Side-chain changes in a nanobody against UPF0225 protein FPB0191_00948

The target is the gammaproteobacterial UPF0225 protein FPB0191_00948.

Target sequence: MKKNIDLCPCCSQQKYTECCQPYHLWQKNAPTAEKLMRSRYSAYALRNVEYLIKTWHPKTLPRKLAEEISEAKWIDLTIHKSWDSQEQNEAFVEFTARFRNTSGKAQKMHEISRFIKQGDHWFYVDGIIE

Starting nanobody, numbered sequentially along the chain: EVQLVESGGGLVQPGGSLTLSCAASGFTVSDYLMAWYRQAPGKKRELVAYIGLLDDTIYMKSVKGRFTISRDNAKNSVYLQMNSLRAEDTAVYYCAANRPGYLLPYWGQGTLVTVSS

Computed backbone of the complex, before any changes:
């Protein structure tokens, strides 16, 4: 079997074309906060700033995202869990991501990200980074 | 240059109240998730409360109903109002700032709160 398949940067072990690419091409909305988180990680890895901006909650979008986005080289992503708030269209995703910063050192970040659903769309709001 | 400076710590009796302040410079507090952490002697640092970018608040279970986090944009400051203090609240309290797209939080130097019984 010939391996012509580019794996998705989000570390799902699926092809990009069957994982995050449909979201990046606006062919469908991410149906869950976890899927949105994966698609946003892939967008960081591919430097797809437009996708990041449009999936960011408008009230929390950094003013100069394109200028301030980290130039880190993303290594991998591990999603630990996700859960919903019972009283709101609100969800959380806990993950660890490894990256290589501008100094070249491999580092790890741990975040609990918060997402809110408005209409048919999930948006990233903010997160606790540990 | 980012700085976070905590103040307002001190000695207080059980049942008393104390207000911690965190003055920020080098950034606008409303652009960041602002949090208070604490570390008791011999314990891990733990999250106490945060105010998110939508101006909403989350508290750890043991302080919910007793502590209130708030923000003053005019003073570029964040506060932690601590009421009904208990001996278990004794710790060094740290202010922290997080922003998506930045990989590590900013930390203050801490302010000591002692609740003597």
């Amino acid at each position: 079997m010939k391996k012509n398949i580019d794996l998705c940067p989000c570390c799902s072990q699926q092809k990009y074309t069957e994982c995050c690419q449909p979201y990046h091409l606006w062919q469908k909305n991410a149906p869950t906060a976890e899927k949105l988180m994966r698609s946003r990680y892939s967008a960081y890895a591919l430097r797809n700033v437009e996708y990041l901006i449009k999936t960011w909650h408008p009230k929390t979008l950094p003013r100069k995202l394109a200028e301030e986005i980290s130039e880190a080289k993303w290594i991998d992503l591990t999603i630990h869990k996700s859960w919903d708030s019972q009283e709101q269209n609100e969800a959380f995703v806990e993950f660890t991501a490894r990256f290589r910063n501008t100094s070249g050192k491999a580092q790890k970040m741990h975040e609990i990200s918060r997402f809110i659903k408005q209409g048919d769309h999930w948006f990233y709001v903010d997160g606790i980074i540990e | 240059e980012v700085q976070l400076v905590e103040s307002g710590g001190g000695l207080v009796q059980p049942g008393g109240s104390l207000t911690l302040s965190c003055a920020a410079s080098g950034f606008t507090v409303s652009d960041y998730l602002m949090a208070w952490y604490r570390q008791a002697p011999g314990k891990k640092r733990e999250l106490v409360a945060y105010i998110g970018l939508l101006d909403d608040t989350i508290y750890m279970k043991s302080v919910k109903g007793r502590f209130t986090i708030s923000r003053d944009n005019a003073k570029n400051s964040v506060y932690l109002q601590m009421n009904s203090l208990r001996a278990e609240d004794t710790a060094v309290y740290y202010c922290a700032a997080n922003r998506p797209g930045y990989l590590l939080p900013y930390w203050g130097q801490g302010t000591l709160v002692t609740v003597s019984s």

All structures and binding outcomes here are computed predictions, and none has been measured experimentally.

Variant 1. L104→T, in the nanobody's CDR3, is expected to help. Neither side chain holds a steady contact with the target, although neighbouring L103 now rests against target M109, so the effect may be indirect. This variant becomes the working design.

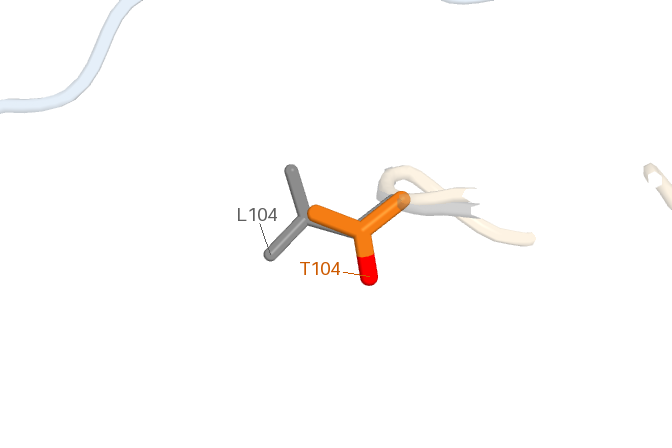
L104→T, with the old side chain in gray and the new in orange; target residues, blue in the close-ups, are too distant to appear here. Each close-up shows one of several predicted models, with close polar atoms joined by dashes; only those that persist from model to model count as bonds in the text.

Variant 2. With Y50→V in CDR2, the modelled interaction gets much weaker. Y50 lies against target I128, and with valine the nanobody cannot be placed reliably. The short side chain probably fails to cover the surface that the ring reaches. Y50 stays.

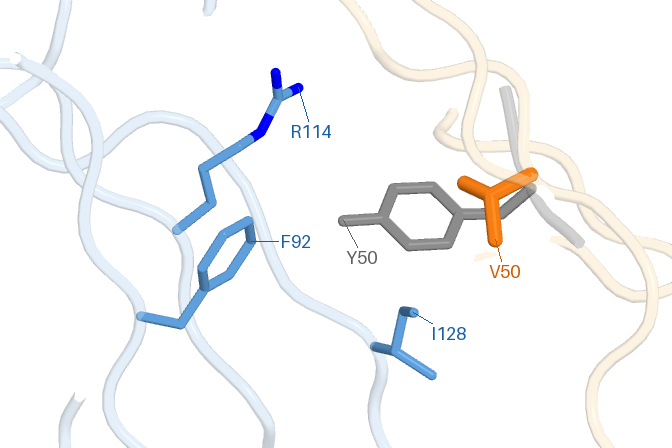
Y50→V with target F92, R114 and I128.

Variant 3. L54→F in CDR2 is expected to hurt badly. Leucine fits against target K59, T60 and V125, whereas the variant has no dependable binding orientation. Both side chains are hydrophobic, which suggests that the ring's bulk or shape is the problem. The change is dropped.

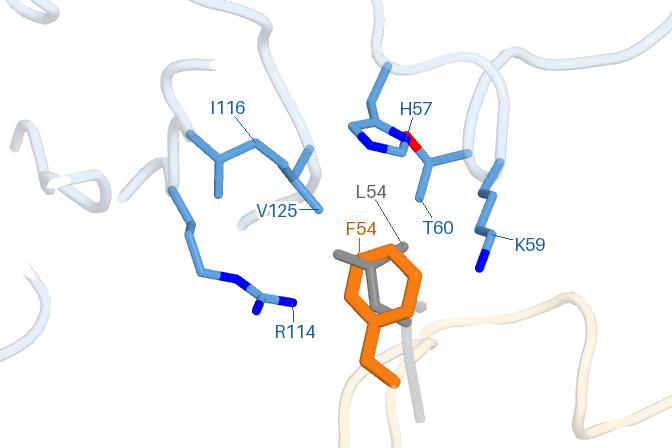
L54→F among target residues including K59, T60 and V125.

Variant 4. N98→Y in CDR3 is expected to give a much weaker binder. N98 only grazes target G127, I128 and I129, and with tyrosine the complex becomes uncertain. The loop as it stands may not accommodate the ring, and the working design is unchanged.

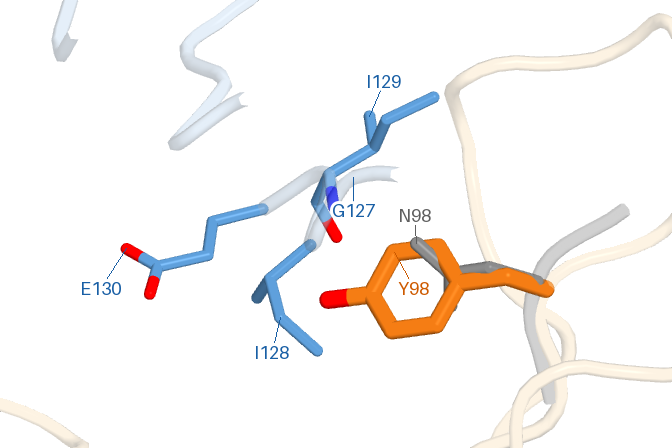
N98→Y laid onto the earlier design's pose, beside target G127, I128, I129 and E130.

Variant 5. P105→M in CDR3 leaves the modelled interaction about the same. Either residue meets target I129, so this position seems to tolerate different nonpolar shapes. Nanobody N98 gains packing with target I129, and P100 with target Y124 and D126, while framework Y37 loses target E130. These shifts may offset one another, and methionine is not adopted.

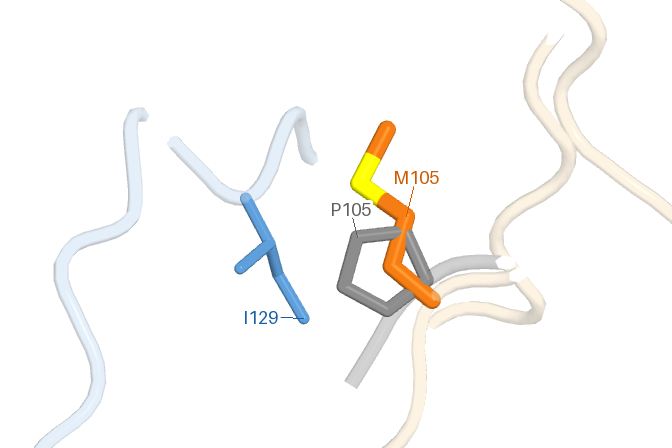
P105→M next to target I129.

Variant 6. Together, L33→P in CDR1 and Y102→R in CDR3 are expected to hurt severely. L33 covers target D126, G127 and I128, and Y102 merely brushes target I129; the variant has no trustworthy placement. Proline could remove packing and distort the backbone, but its effect cannot be separated from arginine's. Both changes are discarded.

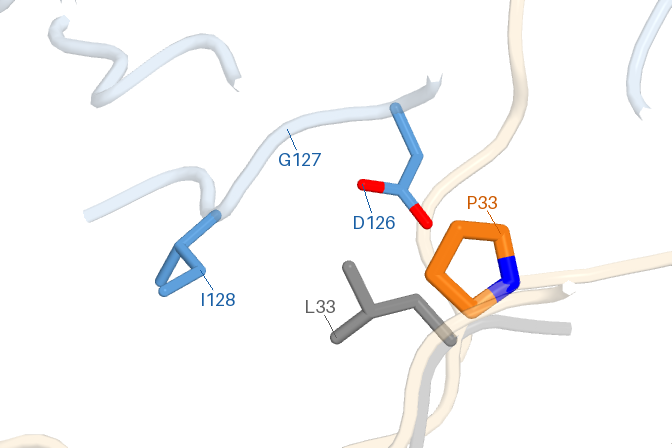
L33→P with target D126, G127 and I128.

Variant 7. Combining Y50→V and L54→I makes the modelled interaction far weaker. The original residues contact target I128 and the K59, T60 and V125 patch, respectively, and no clear complex emerges without them. Y50→V already causes a large loss alone, so this says little about isoleucine. Neither change is kept.

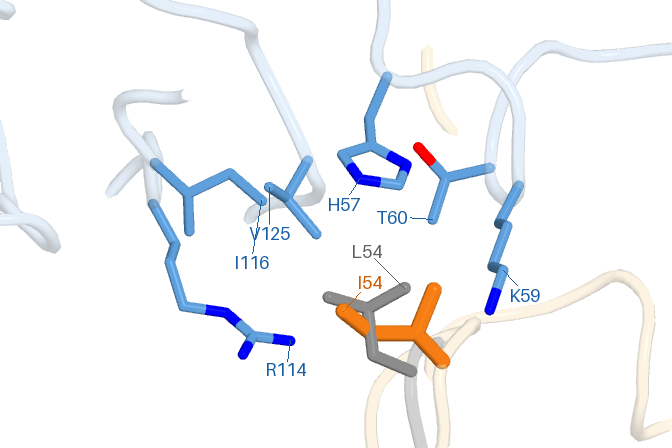
L54→I near target residues including K59, T60 and V125.

Variant 8. A nanobody carrying L33→R and A35→K in CDR1, plus L54→I, is expected to be a far weaker binder. Its position on the target is unresolved. In the working design, L33 lies on target I128 and A35 just reaches it, so long, charged side chains may suit this nonpolar spot poorly. No single change is isolated, and all are dropped.

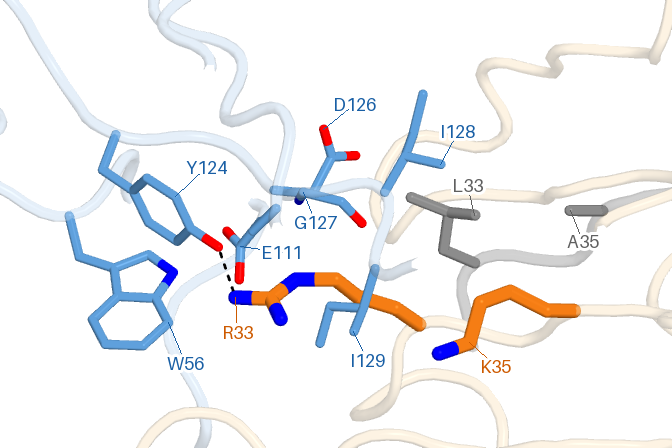
L33→R and A35→K with target residues including D126, G127, I128 and I129.

Variant 9. With P100→Y, G101→V and P105→A in CDR3, the modelled interaction gets stronger. P100 only skims target W56, T60 and P62, whereas Y100 settles against target Y44, M109, E111 and Y124. V101 reaches target W56, P62 and E68, where glycine has no lasting contact, and A105 loosens the contact with target I129. Added nonpolar burial plausibly explains the gain, though the credit cannot be divided. All three enter the working design.

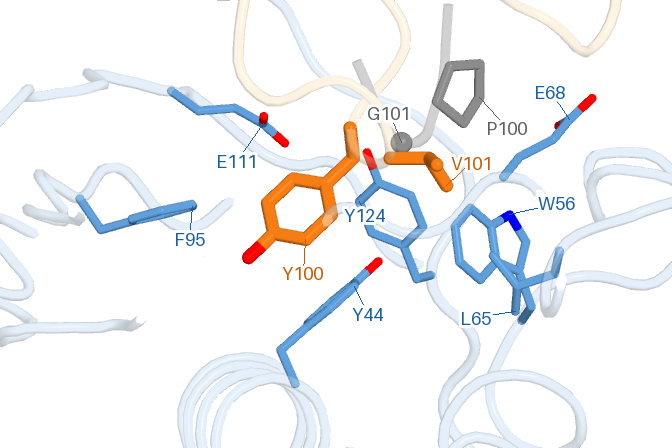
P100→Y and G101→V with target residues including Y44, W56, E68, E111 and Y124.

Variant 10. Y100→W is expected to help. Tryptophan retains target Y44, M109 and E111, trades Y124 for W74, F95 and A97, and hydrogen-bonds to Y44. The larger ring appears to fill this aromatic-rich pocket better. Elsewhere, nanobody N98 gains a hydrogen bond to target E111, R99 gains one to the target T60 backbone, and A105 closes on target I129, while L103 leaves target M109. W100 is carried forward.

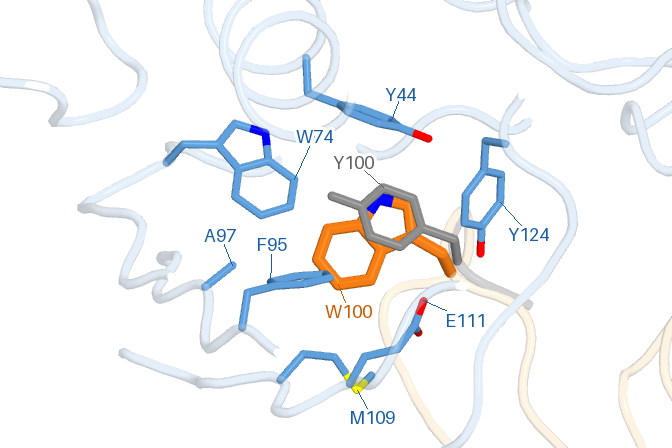
Y100→W among target residues including Y44, W74, F95 and A97.

Variant 11. T57→K in CDR2 with N98→Y is expected to yield a stronger binder. Position 57 has no stable target contact before or after. Y98 preserves asparagine's hydrogen bond to target E111, gives up the one to the G127 backbone, and extends its packing from I129 to M109, E111, G127 and I128. Given the large loss in variant 4, the remodelled CDR3 may now make room for tyrosine, although K57 could also contribute. Both join the working design.

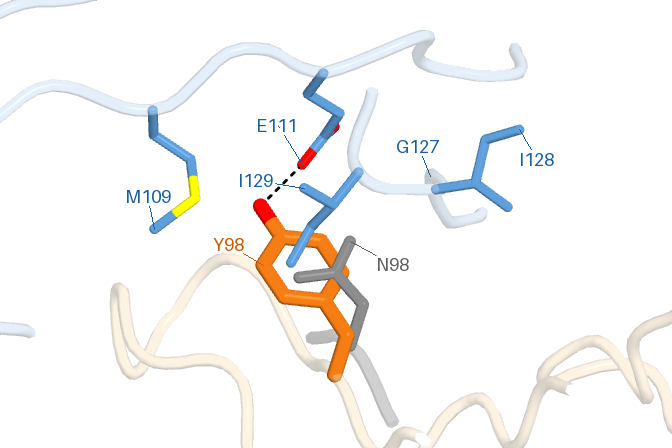
N98→Y with target M109, E111, G127, I128 and I129.

Variant 12. W100→P with Y102→R weakens the modelled interaction. Proline contacts only target Y124, giving up tryptophan's pocket and its hydrogen bond to Y44. Y102 leans on and hydrogen-bonds to target E68, which R102 hardly reaches despite its opposite charge. Nanobody R99 swaps its bond to target T60 for a salt bridge with E68, and V101 gains target L65 and E68, apparently too little compensation. Both aromatic residues stay.

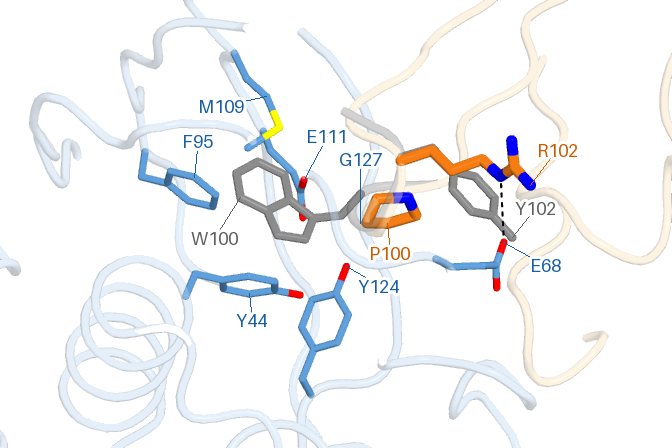
W100→P and Y102→R with target residues including Y44, E68, F95 and Y124.

Variant 13. Y98→R is expected to hurt greatly. Arginine forms a salt bridge with target E111 and a hydrogen bond to the G127 backbone, but of tyrosine's broad packing only I129 remains. Nanobody W100 shifts toward target W56 and P62, losing its Y44 hydrogen bond and W74 contact, and R99 loses its bond to target T60. Charge pairing seems unable to replace a ring that may also position the loop. Y98 is retained.

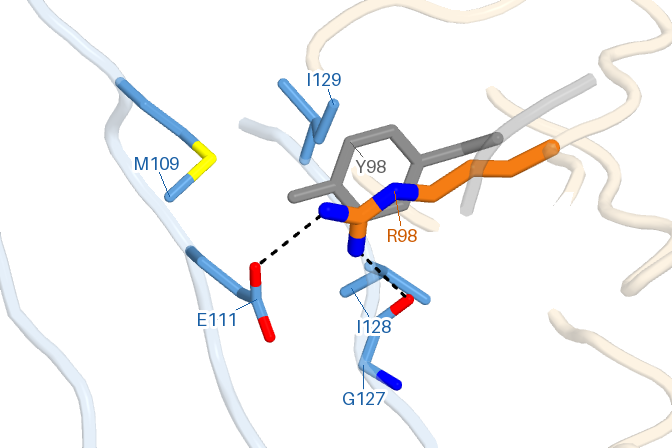
Y98→R with target M109, E111, G127, I128 and I129.

Variant 14. After L53→N in CDR2 with Y102→W and T104→L in CDR3, the modelled interaction is much weaker. L53 sits against target T60 and D126, with a backbone hydrogen bond to D126; Y102 engages target E68, and T104 grazes target M109. The variant cannot be positioned with confidence. Losing leucine's nonpolar surface at 53 is one possible cause, but the changes are confounded, and none is kept.

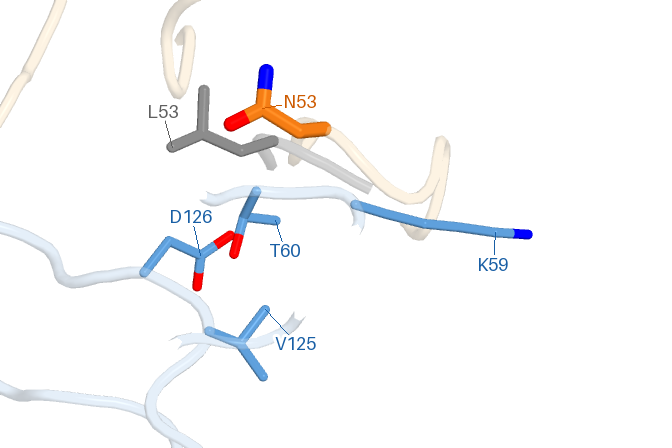
L53→N with target K59, T60, V125 and D126.

Variant 15. The CDR3 pair R99→Y and L103→R is expected to make a much weaker binder. R99 bonds to the target T60 backbone and lies along P62, whereas tyrosine finds no stable partner. L103 nestles against target S70, W74 and F99, while arginine moves to M109, perhaps because that largely aromatic patch prefers a nonpolar residue. Nanobody Y98 also loses target M109 and E111. New hydrogen bonds from Y50 to target R114 and D126, and packing of I58 against target F92, do not appear to compensate. The pair is rejected.

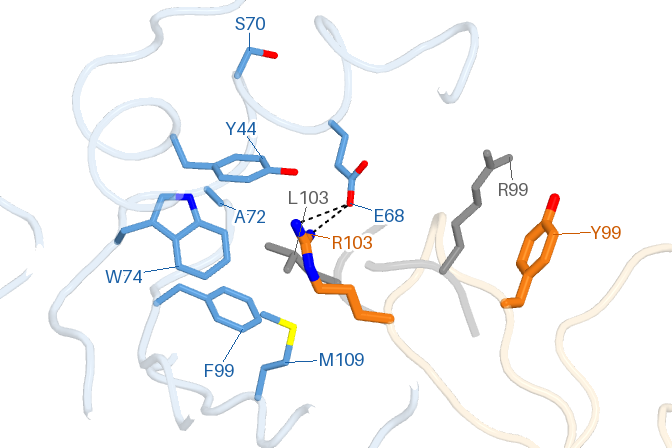
L103→R and R99→Y with target residues including S70, W74, F99 and M109.

Variant 16. L53→K makes the modelled interaction far weaker. Leucine contacts target T60 and D126, and although lysine could in principle pair with that aspartate, no reliable complex results. As with asparagine, a polar side chain may be a poor substitute for compact nonpolar packing. L53 stays.

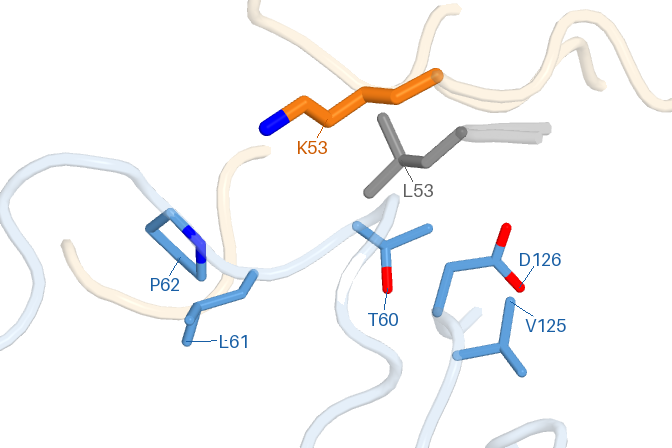
L53→K with target T60, L61, P62, V125 and D126.

The best design is variant 11, which carries T57→K, N98→Y, P100→W, G101→V, L104→T and P105→A. It is expected to be a much stronger binder than the starting nanobody, and its interface is predicted with moderate confidence.

Final sequence: EVQLVESGGGLVQPGGSLTLSCAASGFTVSDYLMAWYRQAPGKKRELVAYIGLLDDKIYMKSVKGRFTISRDNAKNSVYLQMNSLRAEDTAVYYCAAYRWVYLTAYWGQGTLVTVSS

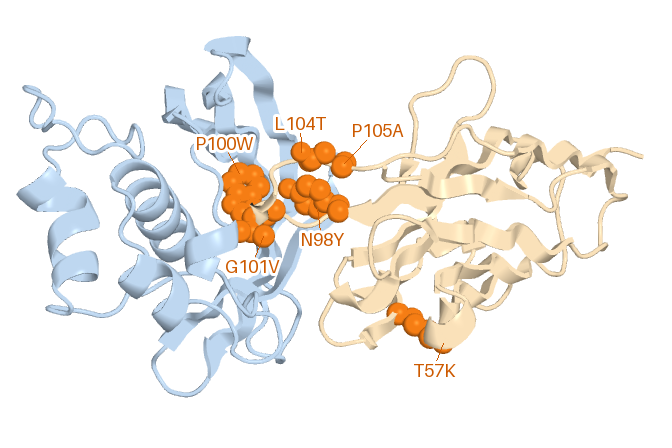
The final complex, with the target in pale blue, the nanobody in pale orange and side chains that differ from the start as orange spheres.

Against this target, the predictions favor an aromatic, largely nonpolar CDR3. Tryptophan at 100 fills the pocket formed by target Y44, W74, F95, M109 and E111. Tyrosine at 98 spans target M109, E111 and G127 to I129, but is favored only alongside the other adopted changes. Supporting contacts come from R99 on target T60 and P62, V101 on target W56 and P62, Y102 on target E68, and L103 on target W74 and F99. Position 105 appears more permissive.

Outside CDR3, the predictions favor keeping L33 and the Y50 ring against target I128, and leucines at 53 and 54 around target T60, V125 and D126. They disfavor valine at 50, phenylalanine at 54, and the tested combinations that put proline at 33 or 100 or positive charge at 33, 35 or 103. They also disfavor trading close packing for a possible salt bridge at 53 or 98, even with an acidic target residue alongside.